# Swapping side chains on a nanobody against an Oxynema nuclease

The target is a nuclease from Oxynema, or possibly one domain of it.

Target sequence: MSDLSLNEIVDQLRELTRDLYWFSESDYAWEVRILPEATIAPETVRQQSQKPANAEIETVEFDPFFQRAVEEKDWYGDRERETVGRYRQLVQFLQENLHDLIVYRVGAIEVEIFVFGKTKTGEVVGLNTISVET

Starting nanobody, numbered sequentially rather than by an antibody scheme: QVQLVESGGGSVQAGGSLRLSCAASGSIASIFRVGWYRQAPGKQRELVAAIYINGILDYADFVKGRFTISRDNAKNTVYLQMNSLKPEDTAVYYCKAIRMFRGGRLSVYEYWGQGTQVTVSS

Computed backbone of the complex, before any changes:
Amino acid sequence: MSDLSLNEIVDQLRELTRDLYWFSESDYAWEVRILPEATIAPETVRQQSQKPANAEIETVEFDPFFQRAVEEKDWYGDRERETVGRYRQLVQFLQENLHDLIVYRVGAIEVEIFVFGKTKTGEVVGLNTISVET
Amino acid sequence: QVQLVESGGGSVQAGGSLRLSCAASGSIASIFRVGWYRQAPGKQRELVAAIYINGILDYADFVKGRFTISRDNAKNTVYLQMNSLKPEDTAVYYCKAIRMFRGGRLSVYEYWGQGTQVTVSS
Repeated sequence: MSDLSLNEIVDQLRELTRDLYWFSESDYAWEVRILPEATIAPETVRQQSQKPANAEIETVEFDPFFQRAVEEKDWYGDRERETVGRYRQLVQFLQENLHDLIVYRVGAIEVEIFVFGKTKTGEVVGLNTISVET
Repeated sequence: QVQLVESGGGSVQAGGSLRLSCAASGSIASIFRVGWYRQAPGKQRELVAAIYINGILDYADFVKGRFTISRDNAKNTVYLQMNSLKPEDTAVYYCKAIRMFRGGRLSVYEYWGQGTQVTVSS
């Protein structure tokens, strides 16, 4: 199977996240991001953030971050199971097309979430959303 | 649409220098990223160096200070200065440009040059 180009990765991420929301106290959509950086690091993420320069940054591993999104619970109805299916497809796509996947959490209360990885040609691409945690 | 033309390749002896040029058919001041890649026979294409619109530079580990990427916005050209060349640097060198537009929807366009041969004899 041929490797996807950067444009194809961006288009697929947009499609995979269309009408997909991160579940927290308020639902936020995912947005695709491309970083003008060679390295995925806290300093790079801070430049993408709207938080003050002294906001806390926490690194979270990719698999644990998405565990609840890809896990079905006994009480789930059709809508919830569909959402789990959507997240399983998204996670699989990210793992198959990007390497060095990592998650950053920036700030508090309205926590900015950044999920980034690198393409095979060295571009840093990923997704951003907000998690409301009061 | 952006067209990229590489030039400056050729044959040199080990220890020599070459300067590759990647000329664009439009302003490079607005191009998000320009990268140089190389591909030797039977090997995968690999990043050599890249320059971002904000001036950030990226060099592969194997460069070790031997190569320098730069751009000249007035000439719409990105350069790769290659010093202390080694036989293992022999490859076809390609230029790749990424242009982005952030209208209502992020649009990404990628352009590749046709490549220029670099041959370093021992």

All structures and binding changes here are computed predictions, not lab measurements.

## Round 1: I98K and L106Q

For binding to the target, I98K with L106Q is predicted to be very harmful. In the binder's CDR3 loop, I98 rests against target L6 and E123, while L106 touches target I34 and hydrogen-bonds through its backbone to R14.

The variant cannot be placed reliably. Polar side chains may suit these hydrophobic contacts poorly, though neither swap is tested alone. The starting design remains the incumbent, the best so far.

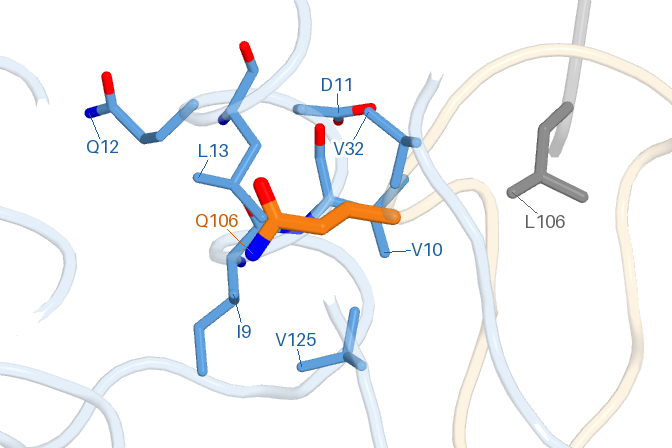
L106Q laid onto the earlier pose, with the old side chain gray, the new one orange, and target residues including V10 and V32 blue. Each close-up shows one of several predicted models, with close polar atoms joined by dashes; the text counts only contacts that most of the models share.

## Round 2: Y52F and E110Q

Once Y52F and E110Q are introduced, the nanobody becomes a far weaker predicted binder. Its Y52, in CDR2, lies against target P36 and E37 and hydrogen-bonds to the E37 backbone. Its E110, in CDR3, hydrogen-bonds to target S5 and the backbone of L6 and N7.

Both swaps look mild, removing a hydroxyl and a charge, yet no dependable pose emerges. Either loss could be responsible.

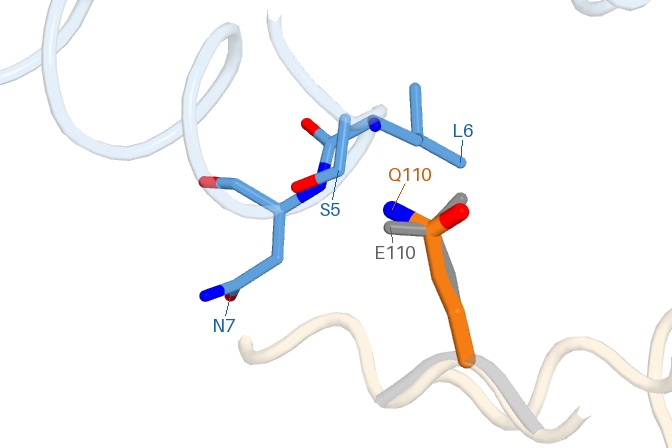
E110Q overlaid on the earlier pose beside target S5, L6 and N7.

## Round 3: I56Y and E110Y

Pairing I56Y with E110Y is expected to impair binding severely. Binder I56, in CDR2, only grazes target P36 and E37. Binder E110 sits at the start of a target helix, where exposed backbone NH groups typically welcome a carboxylate. That makes E110Y the likelier culprit, but the swaps come together and the new pose is uncertain.

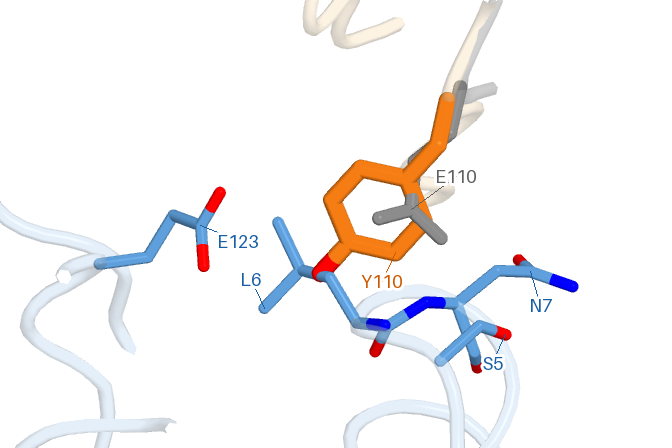
E110Y on the earlier pose, with target S5, L6, N7 and E123.

## Round 4: R105Y

For predicted binding, R105Y is essentially inconsequential. The binder's CDR3 arginine lies against target R14, putting like charges close together. Tyrosine keeps the contact without the charge, which suggests the repulsion costs little. The swap is not kept.

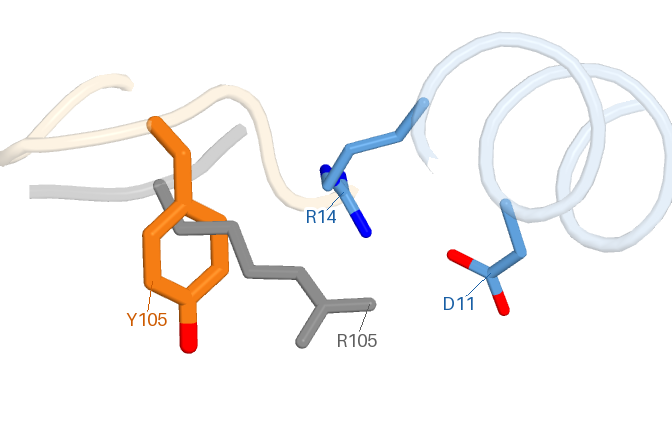
R105Y near target D11 and R14.

## Round 5: S107E

With S107E, the nanobody becomes a tighter predicted binder and the new incumbent. Neither serine nor glutamate at this CDR3 position makes a lasting contact with the target, so the contacts do not explain the gain.

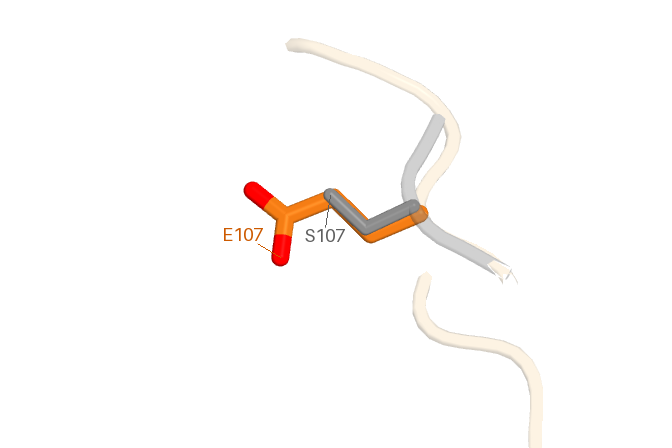
S107E, with no target residue close enough to draw.

## Round 6: I56L

I56L is predicted to impair binding. The binder's isoleucine skims target P36, E37 and A38, whereas leucine settles against E37. Closer contact is evidently not enough, perhaps because a hydrocarbon side chain offers nothing to glutamate's charge.

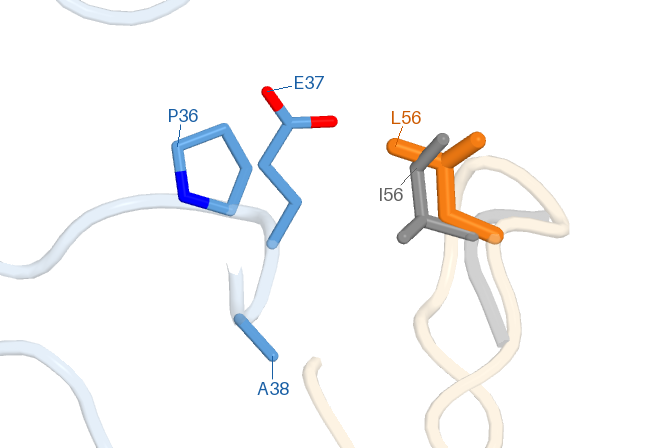
I56L beside target P36, E37 and A38.

## Round 7: Y52A

The computed effect of Y52A on binding is very harmful. Alanine still touches target P36 but loses tyrosine's packing and hydrogen bond with E37. Binder R33 also loses its hydrogen bond to the target T121 backbone and its packing against E123, and binder N54 loses its hydrogen bond to the target P36 backbone.

New contacts from binder I56 to target E37 and from binder D58 to the target A38 backbone do not compensate. The ring may help hold its neighbors in position.

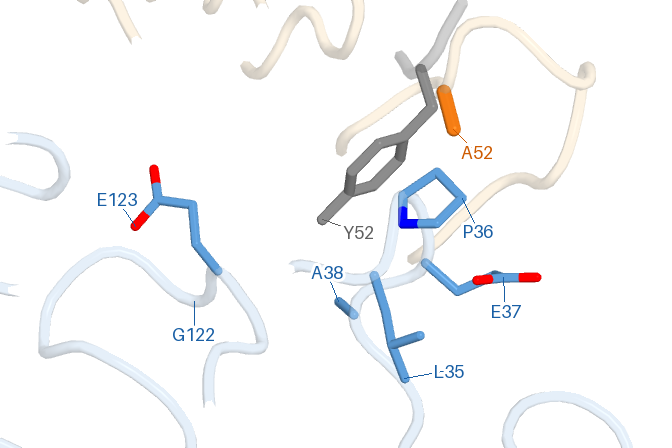
Y52A with target L35 through A38, G122 and E123.

## Round 8: F32R and I56V

Once F32R and I56V are in place, modelled binding becomes far weaker. Binder F32, in CDR1, covers the target's hydrophobic I34, L35 and P36, while binder I56 makes only glancing contact. No trustworthy pose results. Putting a charge on that nonpolar patch is a plausible cause, though valine may contribute.

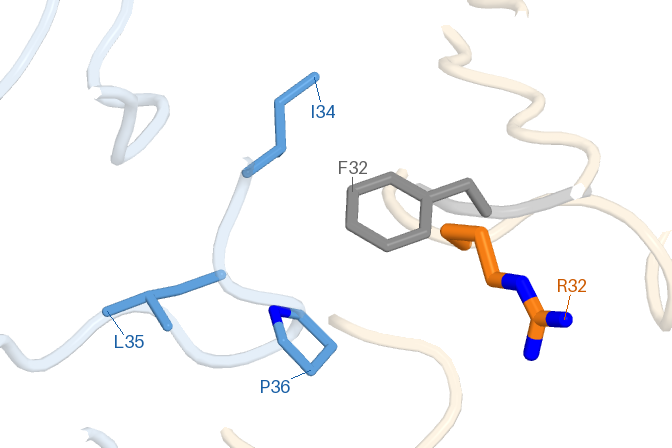
F32R beside target I34, L35 and P36.

## Round 9: I56R

I56R is expected to improve binding, and it joins S107E in the incumbent. Where isoleucine only brushes the target loop, arginine lies against E37 and forms a salt bridge with it. Leucine reaches E37 too, so the benefit plausibly comes from giving that acid a polar, here positive, partner. The gain comes even though binder Y52 loses its hydrogen bond to the E37 backbone.

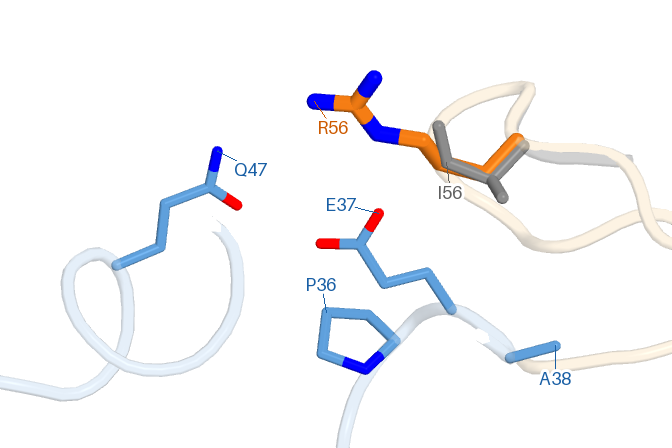
I56R with target P36, E37, A38 and Q47.

## Round 10: Y52A alongside R56

On the new incumbent, Y52A is again predicted to be very harmful to binding. Alanine keeps target P36 and gives up E37, and binder R33 and N54 lose the same contacts as in round 7. Fresh hydrogen bonds, from binder N54 to target E37 and binder D58 to the target A38 backbone, bring no rescue.

Since this incumbent already lacks the Y52 hydrogen bond, the ring's bulk appears to be what matters.

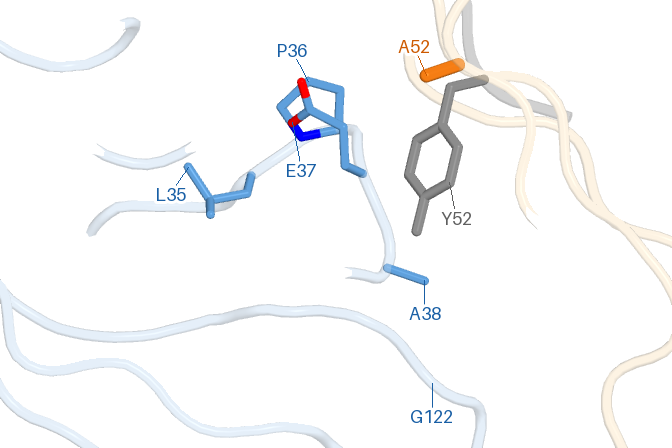
Y52A near target L35 through A38 and G122.

## Round 11: Y52R

With Y52R, the nanobody is predicted to become a much weaker binder. Tyrosine's contacts with target P36 and E37 give way to a complex with no clear arrangement. Size alone seems insufficient: a flexible, charged chain may be a poor substitute for an aromatic face against proline.

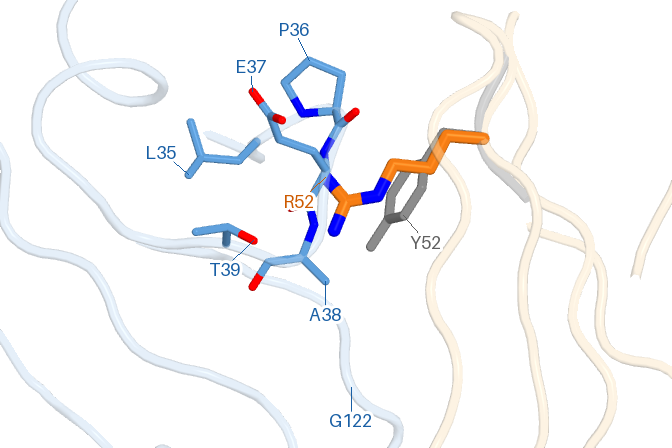
Y52R superimposed on the earlier pose, with target L35 through T39 and G122.

## Round 12: F32Q and Y52T

Together, F32Q and Y52T sharply impair computed binding. In the incumbent, F32 touches target I34 and P36, and Y52 touches P36 and E37. Glutamine retains only P36, and threonine only E37.

Binder R33, I98 and M100 now gather around target P36, while binder N54 loses its hydrogen bond there and R56 loses its packing and salt bridge with target E37. Removing both rings seems to rearrange the interface, though their separate shares are unknown.

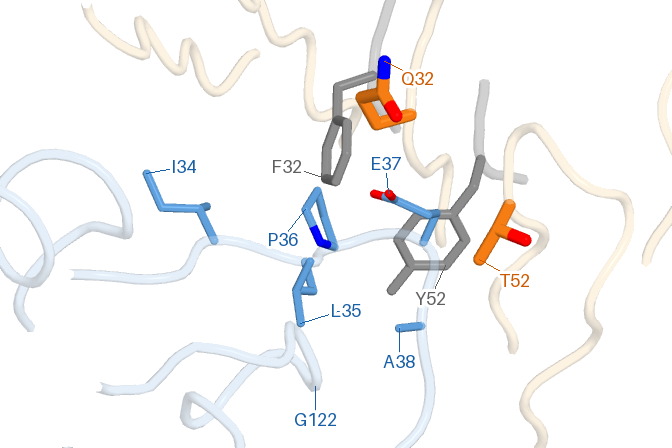
Y52T and F32Q with target I34 through A38 and G122.

## Round 13: R56H and M100V

For binding to the target, R56H with M100V is predicted to be beneficial, and both enter the incumbent. Histidine stays against target E37 without the salt bridge, and valine, in CDR3, keeps methionine's contact with target I34. Nearby, binder L106 gains contact with target R33, and binder V108 with target V10.

The smaller valine may let CDR3 sit closer, but neither swap can be credited alone. In this combination, at least, the salt bridge is dispensable.

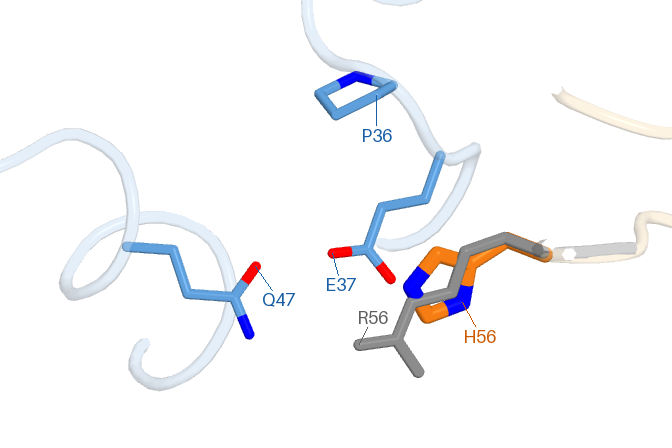
R56H beside target P36, E37 and Q47.

## Round 14: R102Y

Once R102Y is introduced, predicted binding is neither appreciably tighter nor weaker. Arginine and tyrosine at this CDR3 position both scarcely reach target I34, so there seems little to gain or lose. The incumbent keeps R102.

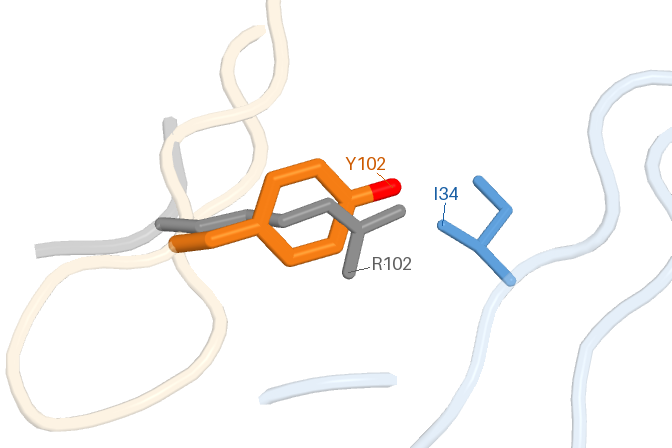
R102Y near target I34.

## Round 15: E110L

E110L is expected to impair binding drastically. The binder's glutamate hydrogen-bonds to target S5 and the L6 backbone, despite the like charge of target E123 nearby. Leucine's side chain cannot make those bonds, and the variant finds no convincing pose. This lone swap supports the idea that losing E110 also hurts in rounds 2 and 3.

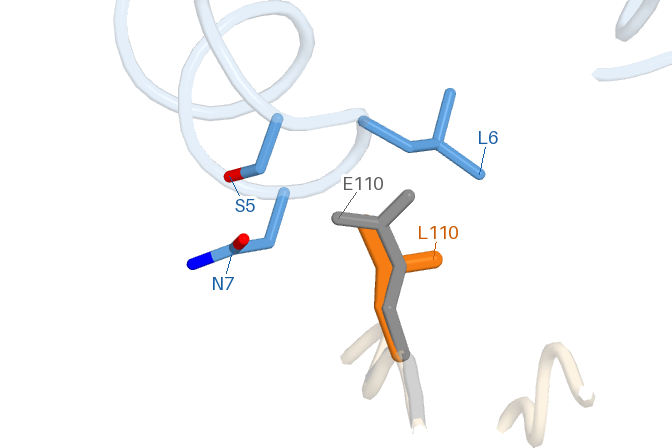
E110L placed on the earlier pose beside target S5, L6 and N7.

## The resulting design: I56H, M100V and S107E

The best design is the incumbent from round 13, carrying I56H, M100V and S107E relative to the start. It is predicted to bind far better than the starting nanobody, with a confidently modelled interface.

Final sequence: QVQLVESGGGSVQAGGSLRLSCAASGSIASIFRVGWYRQAPGKQRELVAAIYINGHLDYADFVKGRFTISRDNAKNTVYLQMNSLKPEDTAVYYCKAIRVFRGGRLEVYEYWGQGTQVTVSS

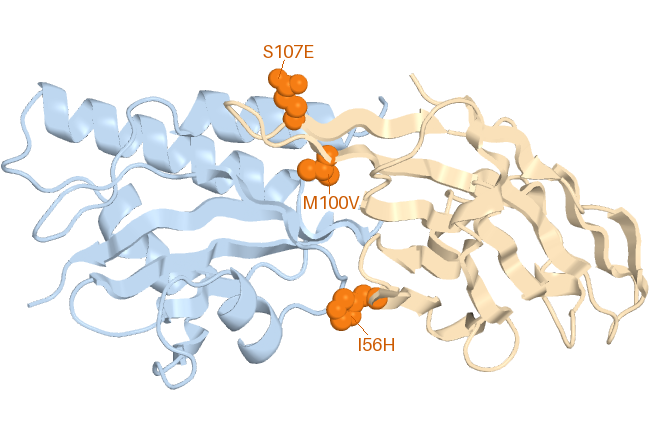
The whole final complex, with the target pale blue, the binder pale orange, and the changed side chains H56, V100 and E107 as orange spheres.

## What this target wants

The predictions favor aromatic rings at binder positions 32 and 52, covering the target from I34 to E37, and glutamate at 110, meeting target S5 and the start of the adjoining helix. They also favor hydrophobic CDR3 side chains at 98, 100, 106 and 108, facing a surface that includes target L6, V10 and I34. Single swaps support Y52 and E110; the rest is inferred from paired swaps or contacts.

Binder position 56 seems to prefer a polar partner for target E37: arginine, or histidine alongside V100. Glutamate at 107 is favored without an evident contact. Binder R33, Y37 and K96 form a polar network with target T121 and E123, though no round tests them.

The changes to avoid, by these predictions, are removing the rings, replacing E110, putting leucine at 56, and making 98 and 106 polar together. Tyrosine at 102 or 105 makes little difference.